Interviewer: The target is the bacterial sulfur carrier protein ThiS: MISLTVNGRNLQFDEELSGSQLLEKLDRNAKTLVIEHNGKIIPVAEFLESMVRDGDELELVTLVGGG

The starting antibody Fv is: VH: EVQLVESGGGLVQPGGSLRLSCAASGFTLSDYAMSWVRQAPGKGLEWVASIRPQFDLTDYADSVKGRFTISADTSKNTAYLQMNSLRAEDTAVYYCARGRRLLLYYELWGQGTLVTVSS VL: DIQMTQSPSSLSASVGDRVTITCRASQDTGYELAWYQQKPGKAPKLLIYSASSLQSGVPSRFSGSGSGTDFTLTISSLQPEDFATYYCQQFYGGTATFGQGTKVEIK

Predicted structure:
């Protein structure tokens, strides 16, 4: 049982999961996301291979427009 | 202590330009999404622009696109709003506000700076 | 653009009353909605983020609920210091839009 904060909401999962498993469960498209994991903005490719653990805080934002 | 201080407001003629500053203290500005939110006299809040400095990512409300430019200077820990081609409807108190690293909900606000656009 | 519509535009209530303010989004915003309080001459103050999360230092008489397109701010027992204008604000998709505000007058 792990608890995460994603975009200010607490979510619970049975066990630790990879970044890719998390995005799949949240139905988010990795190609359009900017990701902050525990205070650090990281590349999507790095996030997909990393583990998400109990107490982790995430911000997931879909890119809108240019930038 | 953590704070934001806006400056640069004043009276300007239509078609003129003005640059607002938002000086941050007590935290590193480039770690956060920063926004300008304005409020015309007697009216509600209107989001104007946001910058996420670590991505060099900017977004603008349709009402200001092409006329306003948001920027940040990390060495001065300050965000800016360059306002060109000003119109009477731009008259407002301009707040800068600190979001999360990426998310645009605002825990910290400045006191605001008044911009008046009139002949 | 996501449009946010608040109801009512204004209300009068007595100290101790339960006050409910609603906010409707023009499209699904998930849980990405915040509520602010603003008193005359002051900057807005964050009350609720992510639909129902209470900001630190905000009295527990304030609560938020809802998801998707329909959201509610509740003040369980109105106090004299709660005279203010209240705004909802979506932060879905990397942009922001505020509702038009609800003015709460203490009778």
């Amino acid at each position: 049982m792990i608890s995460l904060t994603v975009n200010g909401r607490n979510l619970q999962f049975d066990e630790e999961l990879s970044g890719s498993q998390l995005l799949e469960k949240l139905d988010r498209n990795a190609k359009t996301l900017v990701i902050e994991h525990n205070g650090k903005i990281i590349p999507v490719a790095e996030f997909l291979e990393s583990m998400v653990r109990d107490g982790d805080e995430l911000e997931l934002v879909t890119l809108v427009g240019g930038g | 202590e953590v704070q934001l201080v806006e400056s640069g407001g004043g009276l300007v003629q239509p078609g003129g330009s003005l640059r607002l500053s938002c000086a941050a203290s007590g935290f590193t500005l480039s770690d956060y999404a920063m926004s300008w939110v304005r409020q015309a006299p007697g009216k509600g809040l209107e989001w104007v622009a946001s910058i996420r400095p670590q991505f060099d990512l900017t977004d603008y409300a349709d009402s200001v696109k092409g006329r306003f430019t948001i920027s940040a200077d990390t060495s001065k820990n300050t965000a800016y709003l360059q306002m060109n081609s000003l119109r009477a409807e731009d008259t407002a108190v301009y707040y800068c506000a600190r979001g999360r690293r990426l998310l645009l909900y605002y825990e910290l606000w400045g006191q605001g700076t008044l911009v008046t656009v009139s002949s | 653009d996501i449009q946010m519509t608040q109801s009512p535009s204004s209300l009068s209530a007595s100290v101790g009353d339960r006050v409910t303010i609603t906010c409707r989004a023009s499209q699904d915003t998930g849980y990405e909605l915040a509520w602010y309080q603003q008193k005359p001459g002051k900057a807005p103050k964050l009350l609720i983020y992510s639909a129902s999360s209470l900001q630190s230092g905000v009295p527990s008489r304030f609560s938020g609920s809802g998801s998707g397109t329909d959201f509610t701010l509740t003040i369980s027992s109105l106090q004299p210091e709660d005279f203010a204008t209240y705004y909802c604000q979506q932060f879905y998709g990397g942009t922001a839009t505020f509702g038009q505000g609800t003015k709460v007058e203490i009778k």

Designer: Every structure and binding outcome here is predicted, not measured.

Interviewer: Does H:R100H/L:Y49H raise, lower or preserve predicted binding? H: and L: mark the antibody's heavy and light chains, each numbered sequentially; unprefixed residues are the target's.

Designer: Lowers it. In the parent, the best design so far, H:R100 forms a salt bridge with E59 and L:Y49 rests against G8. The variant cannot be placed reliably. Histidine, shorter than arginine and mostly neutral, may not sustain the bridge.

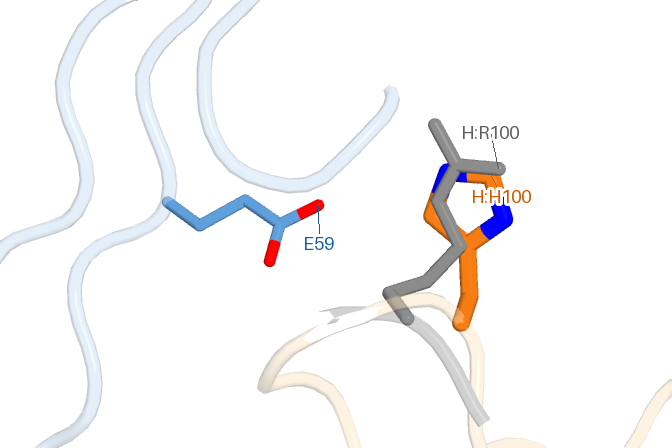
H:R100H near E59, with the old side chain gray, the new one orange and target residues blue. Throughout, dashed lines are the polar contacts of just the one model drawn; some don't hold up in repeat predictions, and the text doesn't count them.

Interviewer: Is H:D56G/L:E32Y a predicted improvement or regression?

Designer: A large regression. H:D56 has no stable contact, while L:E32, in CDR-L1, hydrogen-bonds to N7. The variant's position is uncertain; tyrosine might crowd N7, or glycine loosen CDR-H2.

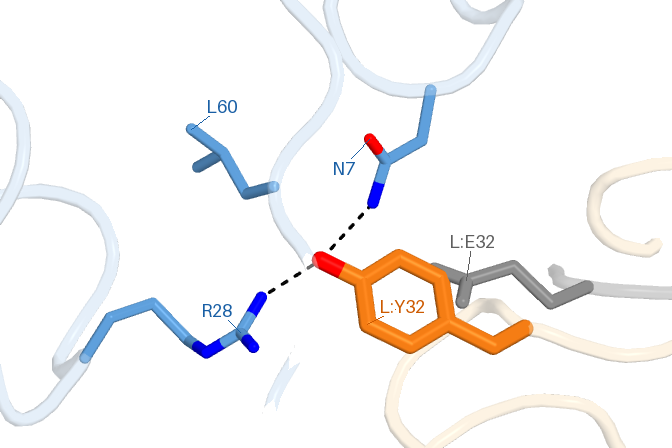
L:E32Y with N7, R28 and L60.

Interviewer: How does modelled binding shift with H:F55Y/H:L102Y?

Designer: Sharply downward. H:F55 lies against V34 and I41, and H:L102, in CDR-H3, nestles among V34, I35, E36, E59 and V61. No dependable arrangement emerges, perhaps because that niche cannot take a bulky ring.

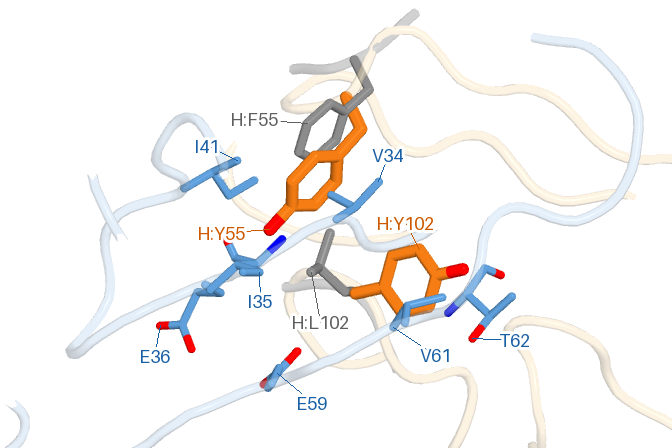
H:L102Y and H:F55Y overlaid on the parent's pose, with V34, I41, E59 and V61.

Interviewer: Is H:D56N/L:S53D predicted to bind more strongly or weakly?

Designer: Much more weakly, with no settled pose. L:S53, in CDR-L2, hydrogen-bonds to the G8 backbone. Aspartate normally cannot donate a hydrogen bond, which may matter, though H:D56 changes too.

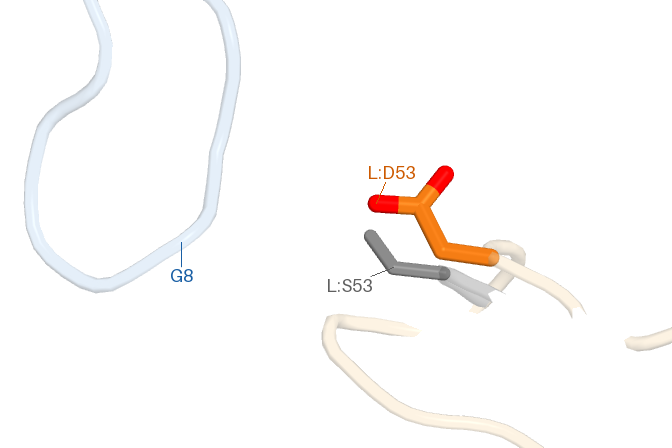
L:S53D beside G8.

Interviewer: What does H:R100E/H:L103R do to predicted binding?

Designer: Lowers it greatly, and the docking is unreliable. H:R100 pairs with E59, so glutamate there could bring repulsion. The second edit replaces a leucine that touches N7 and E59 and hydrogen-bonds to E59 through its backbone.

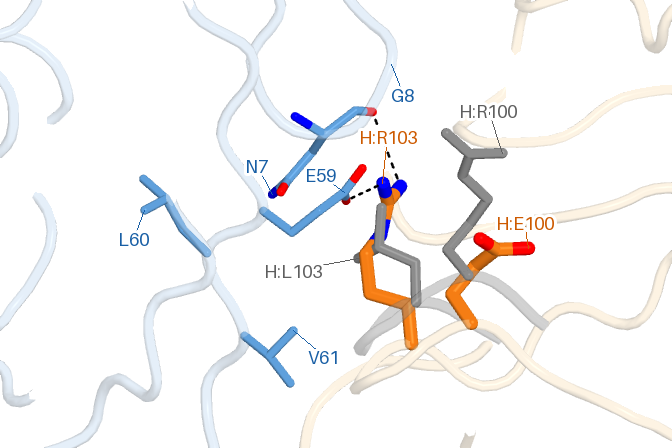
H:L103R and H:R100E with N7, E59 and V61.

Interviewer: Does the model make L:Y31W/L:Y92R an improvement or a regression?

Designer: An improvement, and this becomes the parent. L:Y31 touches only R9, whereas the broader tryptophan covers V6, R9 and L11 and hydrogen-bonds to the backbone of V6 and N7. In CDR-L3, L:Y92 has no lasting contact; arginine there sits near the like-charged R28, while L:E32 gains a salt bridge with R28. Tryptophan looks the likelier contributor, but it is not tested alone.

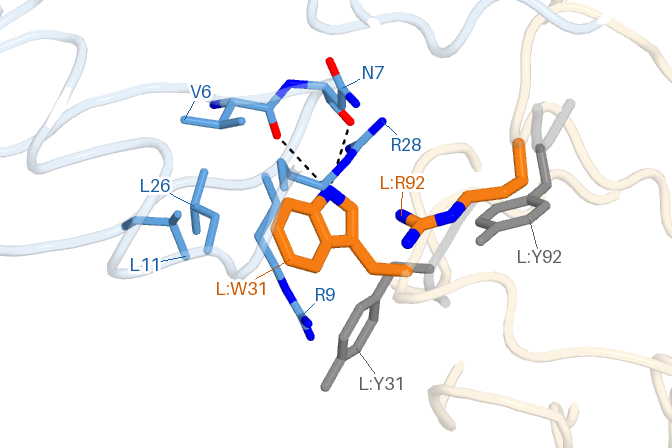
L:Y31W and L:Y92R with V6, N7, R9, L11 and R28.

Interviewer: Which way does predicted binding move with H:R101E/L:E32Q?

Designer: Far downward, leaving no credible placement. H:R101 bridges to E36 and hydrogen-bonds to the G39 backbone, while L:E32 pairs with R28. Reversing one charge and neutralizing the other presumably forfeits both salt bridges.

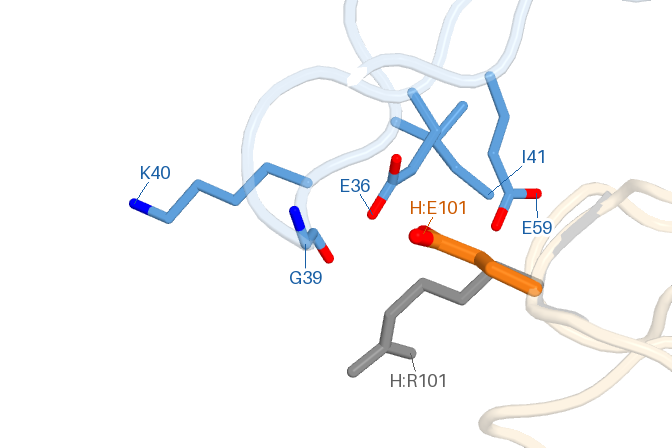
H:R101E overlaid on the parent's pose, with E36, G39 and E59.

Interviewer: Stronger or weaker in the prediction: H:L102A/L:R92L?

Designer: Much weaker. Alanine keeps the backbone bond to E59 and the contact with V61, but no longer reaches V34, I35, E36 or I41. L:L92 sheds the like-charge pairing with R28 without gaining a contact. The emptied niche seems the main cost.

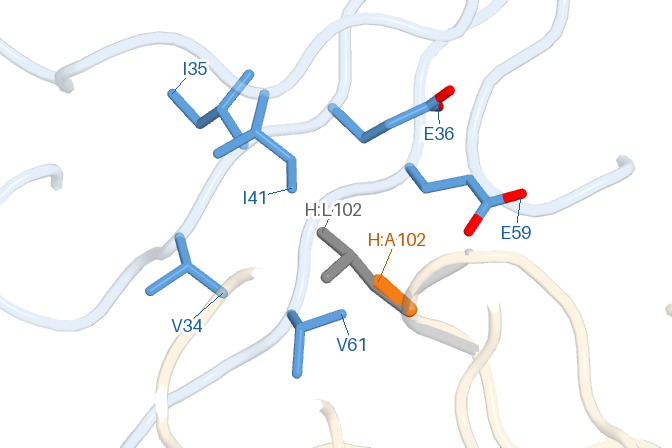
H:L102A with V34, I35, E36, I41, E59 and V61.

Interviewer: Does H:F55I/H:L103D raise, lower or preserve computed binding?

Designer: Lowers it considerably. Isoleucine keeps phenylalanine's contacts with V34 and I41. Aspartate, however, puts a negative charge beside E59, in place of leucine's packing and backbone bond. Neighboring H:L102 loses V34, I35 and its own bond to E59, suggesting that repulsion displaces the loop.

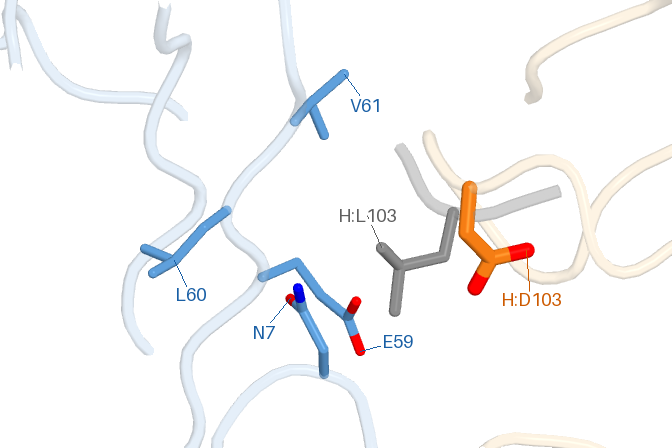
H:L103D with N7, E59 and V61.

Interviewer: Is L:S50L/L:T95K expected to improve on the parent or regress?

Designer: To regress badly, with no trustworthy pose. L:S50 hydrogen-bonds to the N7 backbone and sits against G8, while L:T95 touches V64. Leucine lacks the hydroxyl and may be too large there, and lysine brings charge to a nonpolar contact.

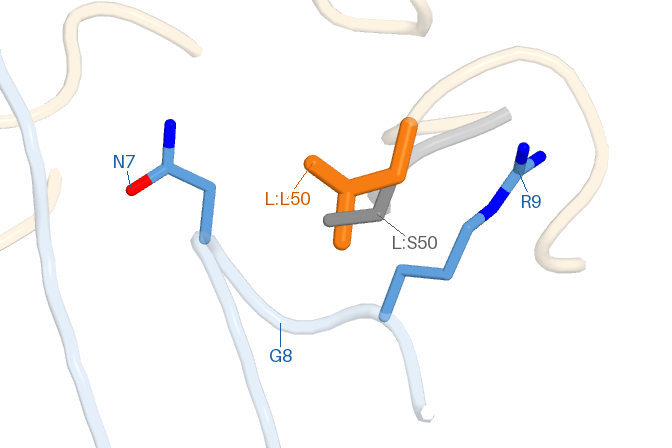
L:S50L with N7, G8 and R9.

Interviewer: How does predicted binding respond to L:W31H/L:T95V?

Designer: It shifts downward. Histidine touches and hydrogen-bonds to R9, but gives up tryptophan's backbone bonds and its coverage of V6 and L11. Valine loses threonine's contact with V64. Both losses plausibly count.

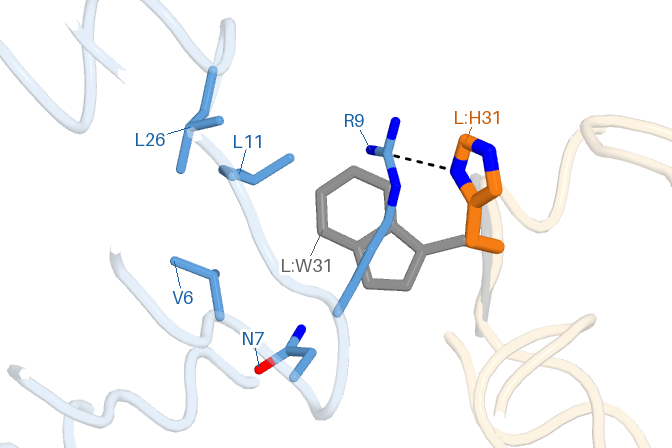
L:W31H with V6, N7, R9 and L11.

Interviewer: Is modelled binding stronger or weaker with H:R100K/L:G94N?

Designer: Far weaker, and the pose is unresolved. In this parent, H:R100 only grazes E59, and L:G94 just brushes V61 and T62. Such faint contacts do not explain the drop.

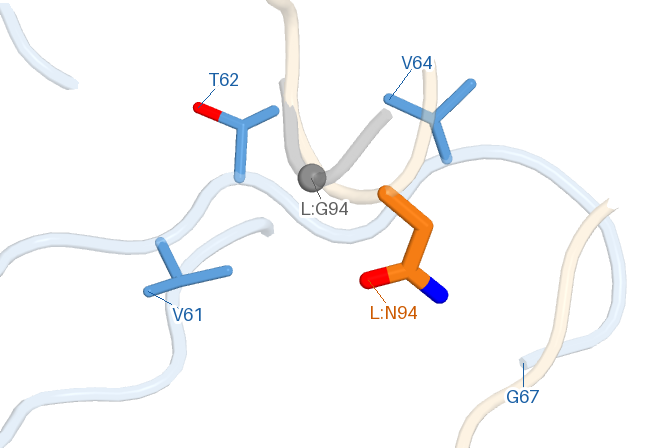
L:G94N with V61, T62 and V64.

Interviewer: Does H:L102R/L:E32T raise or lower predicted binding?

Designer: Lowers it steeply, with no convincing fit. Despite the nearby acids E36 and E59, arginine may be too long and polar for leucine's place among V34, I41 and V61. Threonine also removes the charge that pairs with R28.

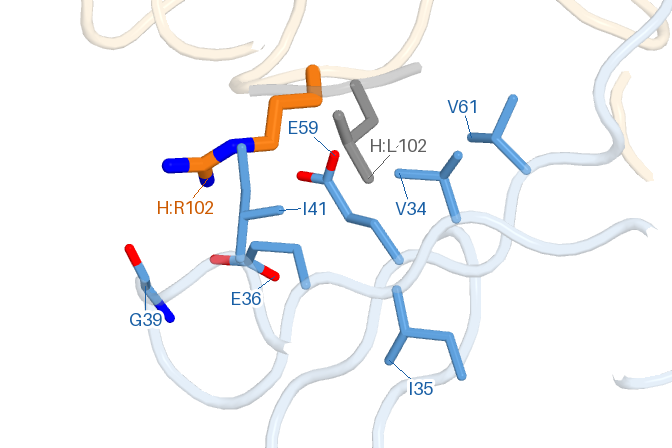
H:L102R overlaid on the parent's pose, with V34, E36, I41, E59 and V61.

Interviewer: Improvement or regression for L:E32D/L:G93I, as predicted?

Designer: An improvement, so both edits carry forward. The shorter aspartate keeps the hydrogen bond to N7 but loses the R28 bridge, which therefore seems dispensable. Isoleucine sits against T62 and V64, which glycine hardly reaches, and L:R92 gains a backbone-to-backbone hydrogen bond with T62. Closer seating of CDR-L3 may explain the gain.

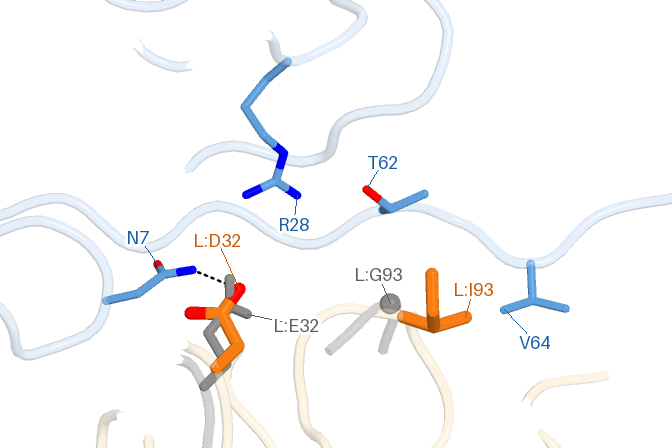
L:E32D and L:G93I with N7, R28, T62 and V64.

Interviewer: How does computed binding shift, if at all, with H:L103R/L:G94L?

Designer: Steeply downward, despite new contacts. Arginine bridges to E59 and hydrogen-bonds to the N7 backbone, while L:L94 keeps glycine's backbone bond with T62 and adds V61 and L63. But the backbone bonds from H:102 and H:103 to E59 both disappear, as does the packing of H:L102 against it. Those anchors may matter more than a salt bridge.

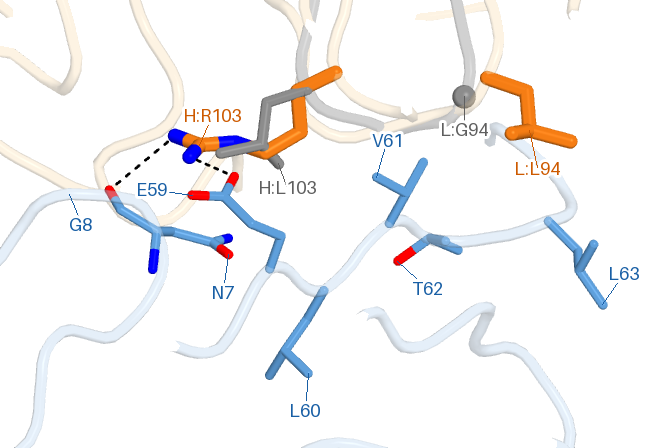
H:L103R and L:G94L with N7, E59, V61, T62 and L63.

Interviewer: Should we expect stronger or weaker binding from H:R101Y/L:D32N?

Designer: Much weaker, with the placement in doubt. Tyrosine cannot reproduce arginine's salt bridge with E36. Asparagine could in principle still bond to N7, so I suspect the arginine's loss more.

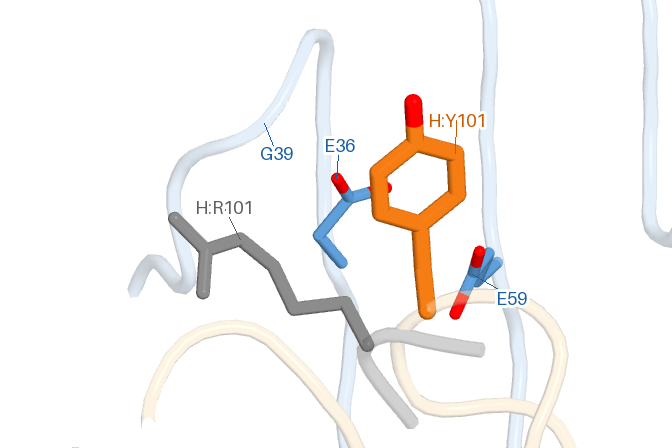
H:R101Y overlaid on the parent's pose, with E36, G39 and E59.

Interviewer: Does L:S50N/L:R92K raise, lower or preserve modelled binding?

Designer: Lowers it markedly, and no clear pose forms. L:S50 fits against G8 and hydrogen-bonds with N7 and R9, so even asparagine may be too big. L:R92 leans on R28 and bonds to the T62 backbone; lysine keeps its charge but lacks its flat tip.

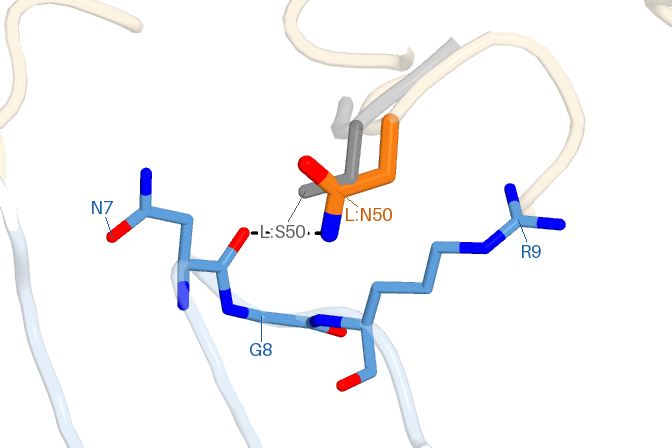
L:S50N with N7, G8 and R9.

Interviewer: Is H:F55I/L:G94R a predicted improvement or regression?

Designer: An improvement, and it becomes the parent. H:F55 touches only I41 at this stage, whereas isoleucine reaches V34 too. L:R94 keeps the T62 backbone bond and adds contact with L63. H:R101 gains I41, though L:I93 loses V64. The credit cannot be divided, but H:F55I appearing here points to H:L103D as the earlier problem.

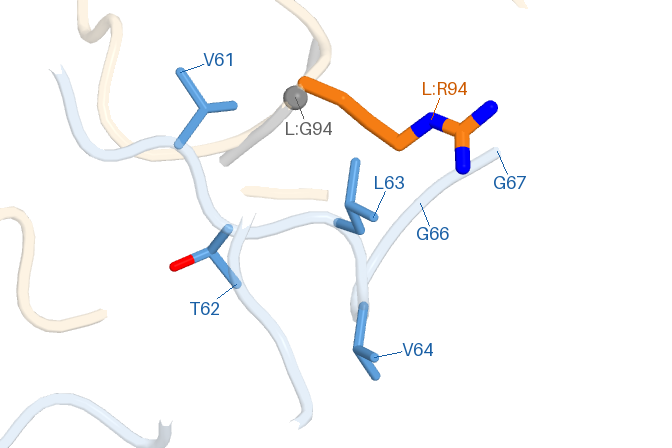
L:G94R with V61, T62, L63 and V64.

Interviewer: Which design is best overall?

Designer: That one, carrying H:F55I/L:Y31W/L:E32D/L:Y92R/L:G93I/L:G94R. It is predicted to bind far better than the start, with a confidently modelled interface: VH: EVQLVESGGGLVQPGGSLRLSCAASGFTLSDYAMSWVRQAPGKGLEWVASIRPQIDLTDYADSVKGRFTISADTSKNTAYLQMNSLRAEDTAVYYCARGRRLLLYYELWGQGTLVTVSS VL: DIQMTQSPSSLSASVGDRVTITCRASQDTGWDLAWYQQKPGKAPKLLIYSASSLQSGVPSRFSGSGSGTDFTLTISSLQPEDFATYYCQQFRIRTATFGQGTKVEIK

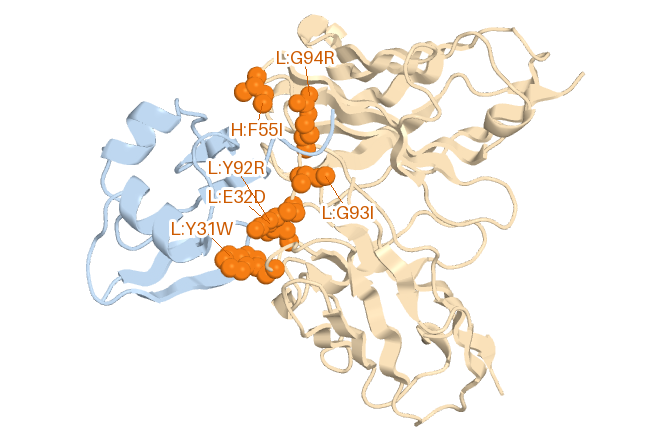
The final complex, with the target pale blue, the binder pale orange and side chains that differ from the start as orange spheres.

Interviewer: What does this target want from a binder?

Designer: The predictions favor a CDR-H3 anchor: arginine at H:101 for E36 and G39, and leucines at H:102 and H:103 with their backbones bonded to E59. Beside it, isoleucine at H:55 suits the nonpolar V34 and I41.

On the light chain, they favor tryptophan at L:31 over V6, R9 and L11, an acid at L:32 bonding to N7, and a small serine at L:50 against G8. In CDR-L3, arginines at L:92 and L:94 pair their backbones with T62 and flank a nonpolar isoleucine.

They disfavor acids facing E36 or E59, smaller, bulkier or charged replacements for H:L102, larger residues at L:50, and new contacts that cost the backbone bonds to E59. Since every trial pairs edits, these preferences for individual positions remain inferences.